# A nanobody against a Bacillales HEPN domain protein

The starting design is a 122-residue nanobody (VHH) that lies against a mostly helical surface of a HEPN domain-containing protein from Bacillales.

Target: MKYEAKDIYNTANSFLAASNALNQKLSETNDVGTYIAPIITNAAFSIELYLKCIYLIENKKPAPNIHQLDKLYKGLSDESKAVIEVIYNVLIIQSGTDMAMKEKVPETNLDLDSVLKGMSSAFINWRYSFEKRFTGFAGSGPLINALKSRIKILEPGWEH

Starting nanobody: QVQLQESGGGLVQAGGSLRLSCAASGRTFSILATGWFRQAPGKEREFVAAVIFLNGKTYNADSVKGRFTISRDNAKNTVSLQMNSLKPEDTAVYYCAAIGDDDDYTFTLDYWGQGTQVTVSS

A model of the two together, with the target as the first chain:
Amino acid sequence: MKYEAKDIYNTANSFLAASNALNQKLSETNDVGTYIAPIITNAAFSIELYLKCIYLIENKKPAPNIHQLDKLYKGLSDESKAVIEVIYNVLIIQSGTDMAMKEKVPETNLDLDSVLKGMSSAFINWRYSFEKRFTGFAGSGPLINALKSRIKILEPGWEH
Amino acid sequence: QVQLQESGGGLVQAGGSLRLSCAASGRTFSILATGWFRQAPGKEREFVAAVIFLNGKTYNADSVKGRFTISRDNAKNTVSLQMNSLKPEDTAVYYCAAIGDDDDYTFTLDYWGQGTQVTVSS
């Protein structure tokens, strides 16, 4: 049980690292068509694993075997949801992401629920428009950092 | 570096009220949000309330919604927690904590006060 949550955390970190490496390659080549889908997919899976990690730590049992990030988030404790939402909103404001995205896509919605839903469609749900998937990805950095921050609070002894 | 100091704890009867204060000193311009946590004997620390400085938005744990109000006093550089309709279950050490703009961009709750005891008697 204990080592399983840390294994999930380490795996989430690995998929985040893969997403970041691909994002660096996109930055170097400007080849959106090659890189954007795996960047978003690896980021979405890392978020899924961070959510499942928090669930396992708090409930001492595995999270539901689902991919809907908003559903996984809703299954967390009230304390986890409050802490994650506060940190996320601090980070989305401080990064300037909301302002930058609204310049390019004026109808941008970076509310936490919207980002969770947008990222949920990364591999299994094609009904979201490209705009919603891209917008969800824009909020993924702040979301990942909020999730990692909650895990650090829950498990300060892990390497972070 | 930021230092936080809680005050205002004490003994109060059930149904009563208490106001906690968190005074910040040091590099207070780097603080982005301040919150309250509590820890009862033998239990894990739990979130109570928080306020984001930039937009003033507040958050409360479900267990304290409608009873506790967090607010910021800009004139005194303090954050307060007004606790009404107190219950014995609210008995705990209350810690204020702050999120700062740290150099690794992992915005953890790195700044904590020493804690103030709140005891609610029947």

Numbering runs sequentially along each chain, with no antibody scheme. Every structure and binding outcome here is computed, and none is measured.

The nanobody's CDR1 and CDR2 cover a hydrophobic stripe: Leu32 meets target Val90 and Gln94, Ala50 and Ile52 share target Val86, and Leu54 reaches target Ile93. Binder Tyr59 hydrogen-bonds to target Asn89. Framework Phe37 and Phe47 rest on target Val83, while binder Asp62 sits near the like-charged target Asp78. In CDR3, Ile99, Phe107, Thr108 and Leu109 contact target Ile87, Leu91, Lys152 and Ile153, respectively.

Each variant is built on, and compared with, the best design so far, called the template.

## 1. p.Leu32Ile + p.Thr106Val

Binder Leu32 lies against target Val90 and Gln94, while Thr106 in CDR3 only grazes target Ser149. Predicted affinity falls, and the starting design remains the template.

No reliable pose emerges, so contacts cannot explain the loss. Isoleucine branches closer to the backbone than leucine and may fit position 32 less well, but either mutation could be responsible.

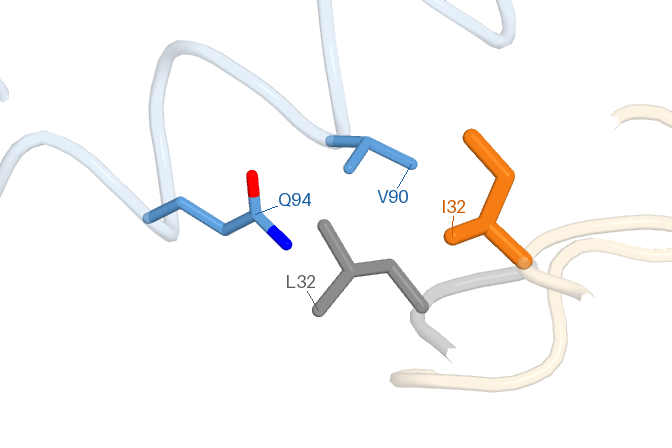
Position 32 in p.Leu32Ile, with the old side chain gray, the new one orange, and target Val90 and Gln94 blue. Each close-up shows one of several predicted models, with close polar atoms joined by dashes; a bond that most other predictions lack is treated as absent in the text.

## 2. p.Tyr105Pro + p.Phe107Leu

In CDR3, Tyr105 skims target Gln94 and Asn145. Binder Phe107 rests on target Leu91, and its backbone hydrogen-bonds to target Ser149. Predicted affinity rises sharply, and both mutations enter the template.

Leu107 keeps those contacts and adds target Ile87, Pro105 settles against target Asn145, and binder Asp104 gains a salt bridge to target Lys152. Leucine may fit this aliphatic patch better than a flat ring, and proline may steady the loop, though their contributions cannot be separated.

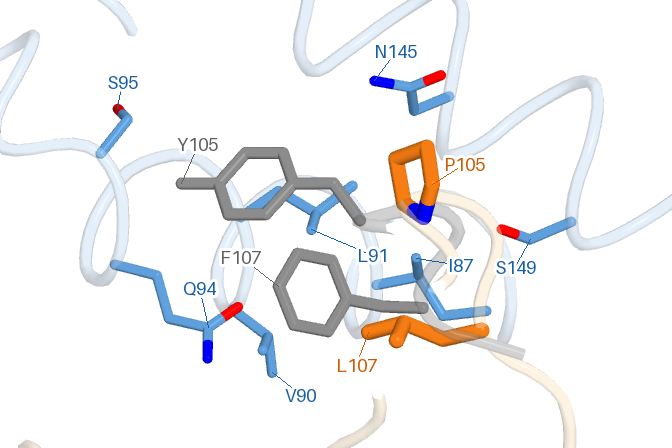
The p.Tyr105Pro + p.Phe107Leu sites with target Ile87, Leu91, Asn145 and Ser149.

## 3. p.Phe29Ser + p.Leu54Gly + p.Thr106Ile

Phe29 in CDR1 has no consistent target contact. Binder Leu54 touches target Ile93, and Thr106 now sits against target Lys148 and Ser149. The variant scores above the template and replaces it.

Ile106 extends to target Asn145 and Lys152, plausibly because its larger nonpolar surface suits the lysines' hydrocarbon stems. Ser29 stays out of contact, Gly54 only brushes target Ile93, and binder Asp104 loses its salt bridge. Ile106 offers the clearest structural explanation, but is not tested alone.

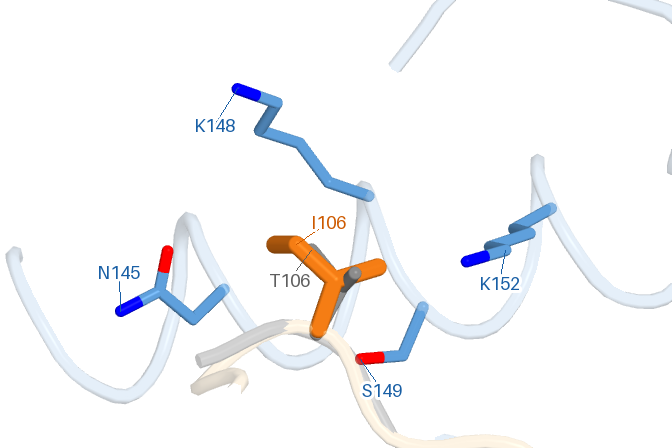
The p.Thr106Ile site beside target Asn145, Lys148, Ser149 and Lys152.

## 4. p.Ala33Phe + p.Asn55Phe + p.Pro105Ser

Ala33 in CDR1 lightly touches target Val86 and Val90, and Asn55 in CDR2 leans on target Ile93. Binder Pro105 now only skims target Leu91, Asn145 and Ser149. Predicted affinity is essentially unchanged, so the template stays.

Phe33 contacts target Val86 and Ile87, while Phe55 and Ser105 find no steady partner. The pose shifts: the framework gains contacts, including a salt bridge from Glu44 to target Lys60, but binder Tyr59 loses target Glu85 and Asn89. Gains and losses may cancel.

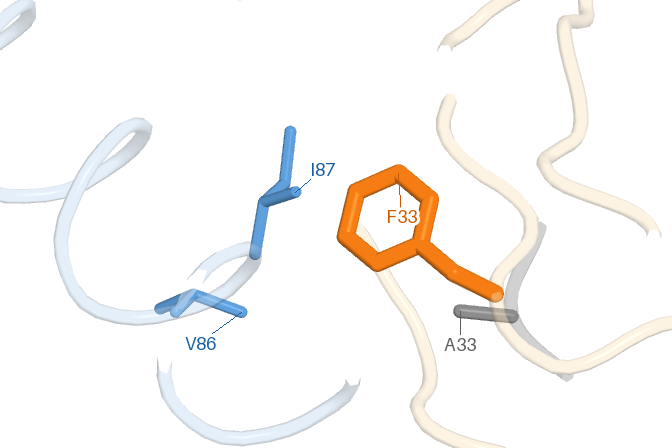
The p.Ala33Phe site near target Val86 and Ile87, with the old binder laid onto the new pose.

## 5. p.Leu107Tyr + p.Thr108Val

Binder Leu107 covers target Ile87 and Leu91, and its neighbour Thr108 meets target Lys152 and Ile153. The pair is predicted to impair binding severely and is dropped.

Tyr107 gains a hydrogen bond to target Gln94 but loses Ile87. Binder Val108 and Leu109 both lose target Ile153. The new polar contact probably cannot repay the lost hydrophobic packing.

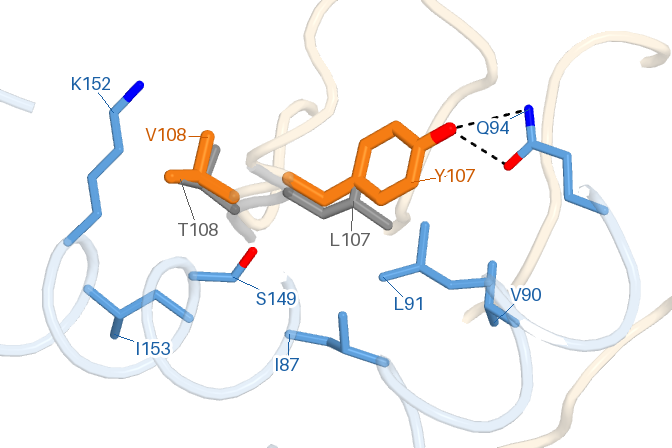
The p.Leu107Tyr + p.Thr108Val sites with target Ile87, Leu91, Gln94, Lys152 and Ile153.

## 6. p.Pro105Asp + p.Leu107Tyr

Binder Pro105 grazes target Leu91, Asn145 and Ser149, while Leu107 sits on target Ile87 and Leu91. This variant scores far below the template.

Asp105 contacts target Leu91, and Tyr107 keeps both hydrophobic partners while bonding to target Gln94. The contacts alone therefore do not explain the fall. A charge beside leucine, a looser loop or an oversized ring might each contribute.

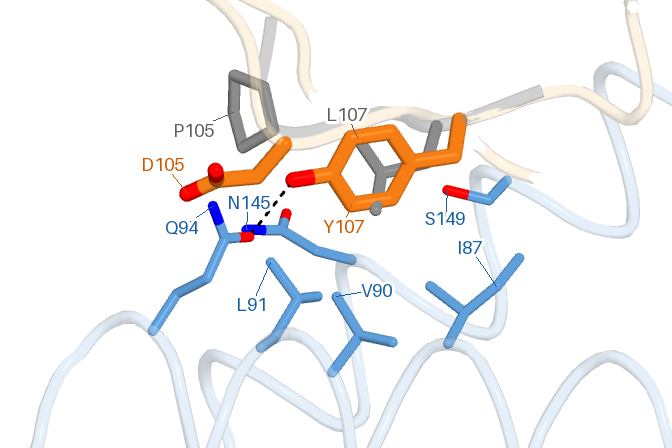
The p.Pro105Asp + p.Leu107Tyr sites among target Ile87, Leu91, Gln94 and Ser149.

## 7. p.Ala33Pro + p.Pro105Arg

Both binder residues make only glancing contacts, Ala33 with target Val86 and Val90, and Pro105 with target Leu91, Asn145 and Ser149. Predicted affinity falls steeply, and neither mutation is kept.

The variant cannot be placed with confidence. Proline could distort the backbone at the end of CDR1, and arginine may be too bulky at 105, but both ideas are conjecture.

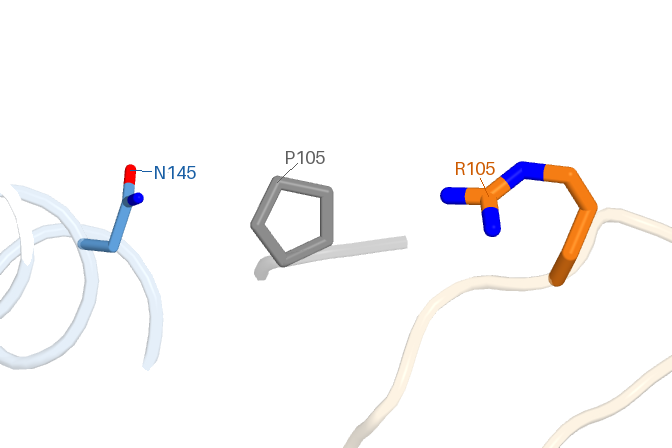
The p.Pro105Arg site near target Asn145, with the variant laid onto the earlier design's pose.

## 8. p.Ile52Leu + p.Gly54Leu

In CDR2, Ile52 spans target Val86, Asn89 and Val90, while Gly54 scarcely reaches target Ile93. The mutations are predicted to impair binding, and the template stands.

Leu54 restores packing against target Ile93, and binder Asp104 regains its salt bridge. However, Leu52 loses target Val86, and binder Asp101 loses a hydrogen bond to target Gln94. Those losses may matter more than the recovered contacts.

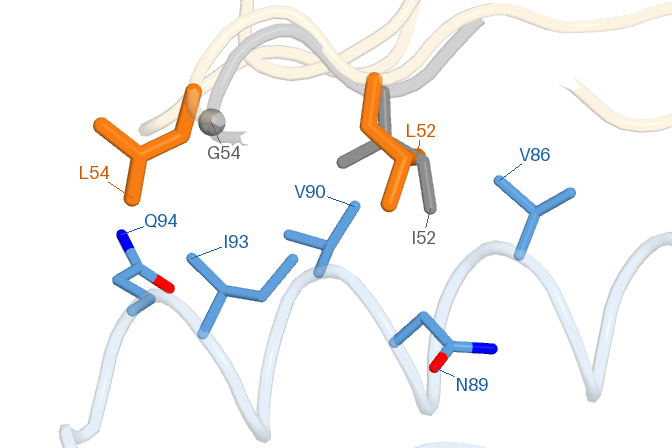
The p.Ile52Leu + p.Gly54Leu sites along target Val86, Asn89, Val90 and Ile93.

## 9. p.Tyr59Ser + p.Asp101Asn + p.Pro105Tyr

Binder Tyr59 lies over target Glu85 and Val86 and hydrogen-bonds to Asn89. In CDR3, Asp101 bonds to target Gln94, and Pro105 makes only light contacts. The variant scores far below the template.

Ser59 retains just a faint touch on target Val86. Asn101 preserves the hydrogen bond, and Tyr105 contacts target Leu91 and Gln94. Lost coverage at 59 is a plausible cause, as is removing the loop's proline.

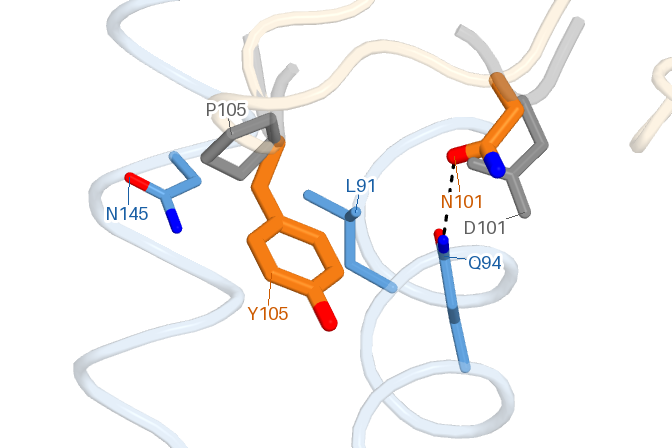
The p.Asp101Asn + p.Pro105Tyr sites with target Leu91, Gln94 and Asn145.

## 10. p.Ile106Asp + p.Leu107Tyr

Binder Ile106 nestles among target Asn145, Lys148, Ser149 and Lys152, next to Leu107 on target Ile87 and Leu91. Predicted affinity falls by a wide margin.

Asp106 forms a salt bridge to target Lys148 but gives up the broader packing, and Tyr107 loses target Ile87. Despite its lysines, this patch seems to favor nonpolar coverage, although the tyrosine could account for the loss by itself.

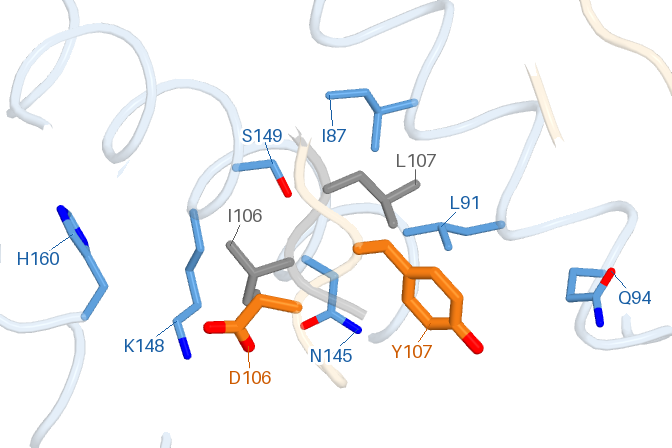
The p.Ile106Asp + p.Leu107Tyr sites facing target Ile87, Leu91, Asn145, Lys148 and Ser149.

## 11. p.Tyr59Arg + p.Ile106Ser

Binder Tyr59 engages target Glu85, Val86 and Asn89, and Ile106 covers the target patch from Asn145 to Lys152. Together the mutations are predicted to impair binding greatly.

Arg59 contacts target Ala82 and forms a salt bridge with Glu85, but leaves Val86 and Asn89. Ser106 merely brushes target Lys148 and Ser149. Reduced packing at both sites probably outweighs the charge pair.

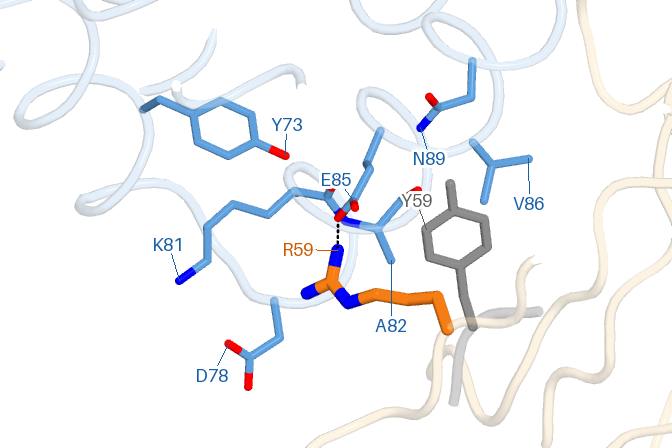
The p.Tyr59Arg site near target Ala82, Glu85, Val86 and Asn89.

## 12. p.Ile99His + p.Ile106Ser

These CDR3 isoleucines touch different target segments: Ile99 meets Ile87, and Ile106 meets Asn145, Lys148, Ser149 and Lys152. The variant scores far below the template.

There is no dependable pose to inspect. Making two hydrophobic contact residues more polar may deprive CDR3 of its footing.

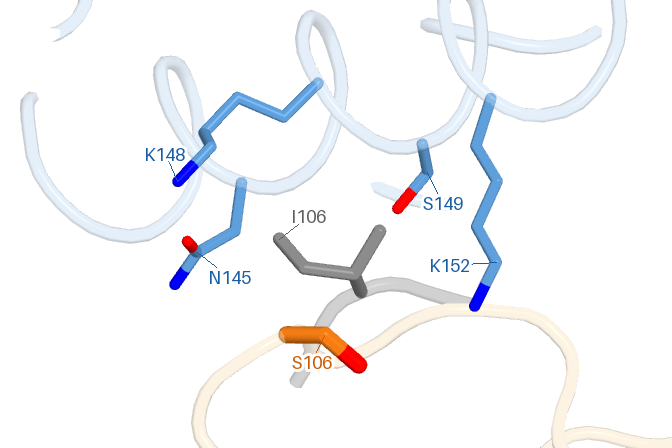
The p.Ile106Ser site with target Asn145, Lys148, Ser149 and Lys152.

## 13. p.Tyr59Lys + p.Leu109Tyr

The template is still variant 3, whose Tyr59 contacts target Glu85, Val86 and Asn89, and whose Leu109 rests on target Ile153. Predicted affinity rises, and both mutations are carried forward.

Lys59 forms a salt bridge to target Glu85 while lying along Ala82, Glu85 and Val86. Tyr109 leaves target Ile153 and only grazes Val86. Binder Phe47 and Ala50 also close on target Val86, and Leu107 adds target Val90. Unlike arginine, lysine pairs the charge while keeping the valine covered, which may help, though the accompanying mutations differ.

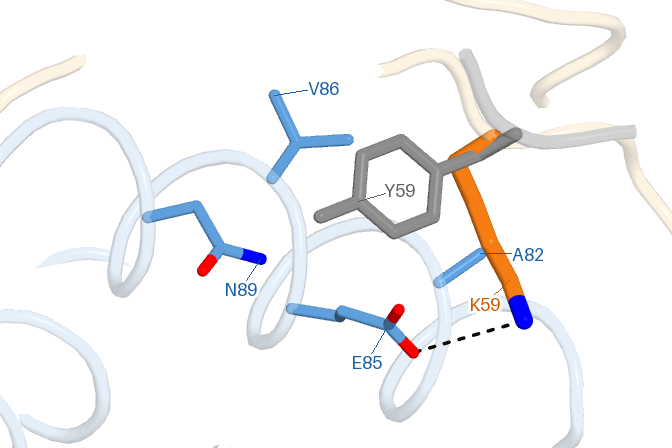
The p.Tyr59Lys site beside target Ala82, Glu85, Val86 and Asn89.

## 14. p.Asp101Trp + p.Leu107Ser

Binder Asp101 now only skims target Gln94, whereas Leu107 contacts target Ile87, Val90 and Leu91. Predicted affinity falls sharply, leaving the template unchanged.

Trp101 adds no contact. Ser107 bonds to target Gln94 and keeps the backbone bond to Ser149, but abandons the hydrophobic patch. That uncovered surface is the likeliest cost, perhaps compounded by framework Glu46 approaching target Glu79.

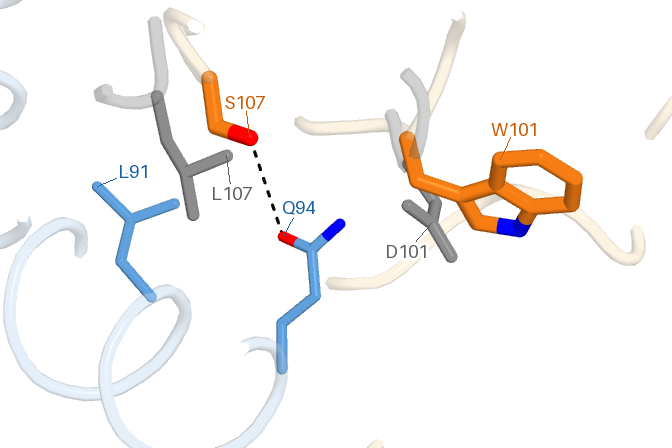
The p.Asp101Trp + p.Leu107Ser sites near target Leu91 and Gln94, with the old binder laid onto the new pose.

## 15. p.Ala33Met + p.Thr108Tyr

Binder Ala33 just reaches target Val86 and Val90, and Thr108 sits against target Lys152 and Ile153. The pair scores far below the template.

Met33 engages both valines more fully, and Tyr108 keeps its predecessor's partners, so the local contacts do not explain the result. Binder Leu32 loses target Gln94 and Ile52 loses target Asn89, suggesting that added bulk may displace neighbours.

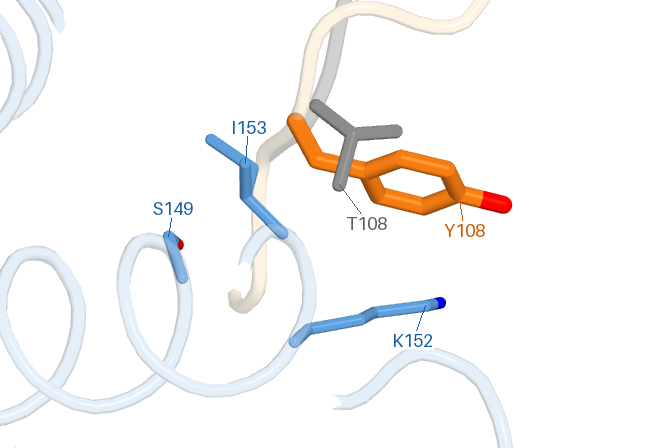
The p.Thr108Tyr site with target Ser149, Lys152 and Ile153.

## 16. p.Ala50Pro + p.Ile99Lys

Ala50 in CDR2 contacts target Val86, and Ile99 in CDR3 now lightly touches target Val86 and Ile87. The mutations are predicted to impair binding heavily and are not kept.

No trustworthy pose results. Proline may disrupt the strand leading into CDR2, or lysine may put an unpaired charge against hydrophobic surface.

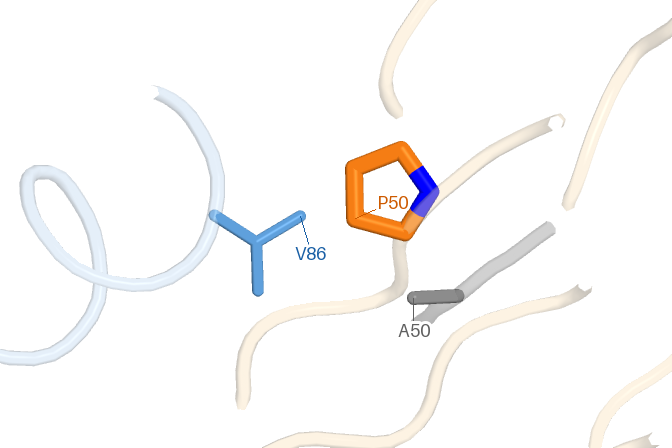
The p.Ala50Pro site next to target Val86.

## The resulting design and what the target favors

Variant 13 is the best overall, with a confidently modelled interface and predicted affinity far above the start. It carries p.Phe29Ser + p.Leu54Gly + p.Tyr59Lys + p.Tyr105Pro + p.Thr106Ile + p.Phe107Leu + p.Leu109Tyr.

Final nanobody: QVQLQESGGGLVQAGGSLRLSCAASGRTSSILATGWFRQAPGKEREFVAAVIFGNGKTKNADSVKGRFTISRDNAKNTVSLQMNSLKPEDTAVYYCAAIGDDDDPILTYDYWGQGTQVTVSS

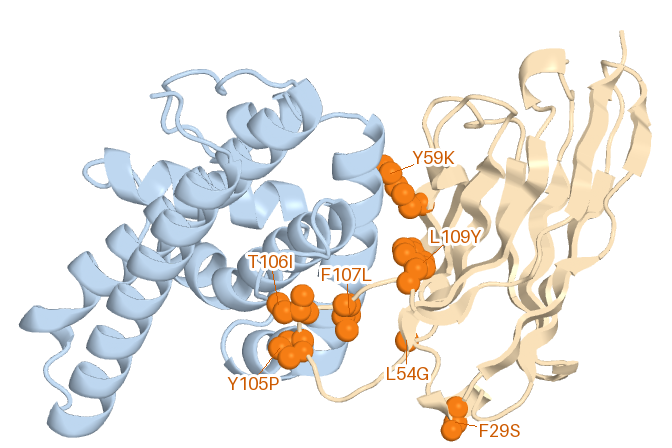
The final complex, with the target pale blue, the binder pale orange, and side chains that differ from the start as orange spheres.

The predictions favor medium-sized aliphatic side chains in CDR3. Ile106 covers target Asn145, Lys148, Ser149 and Lys152, while Leu107 fits target Ile87, Val90 and Leu91 and bonds through its backbone to Ser149. Compact binder residues flank them: Pro105, and Thr108 against target Lys152 and Ile153.

They also favor keeping target Val86 and Val90 covered, here by binder Leu32, Phe47, Ala50 and Ile52. At binder position 59, the preferred side chain is long enough to reach target Val86, with lysine also pairing with Glu85.

Because every mutation comes with others, the warnings are inferences. The predictions argue against tyrosine or serine at binder position 107, serine or aspartate at 106, polar or charged replacements at 99, charged or bulky residues at 105, and proline at 33 or 50. Above all, they disfavor adding a hydrogen bond or salt bridge at the expense of the central hydrophobic packing.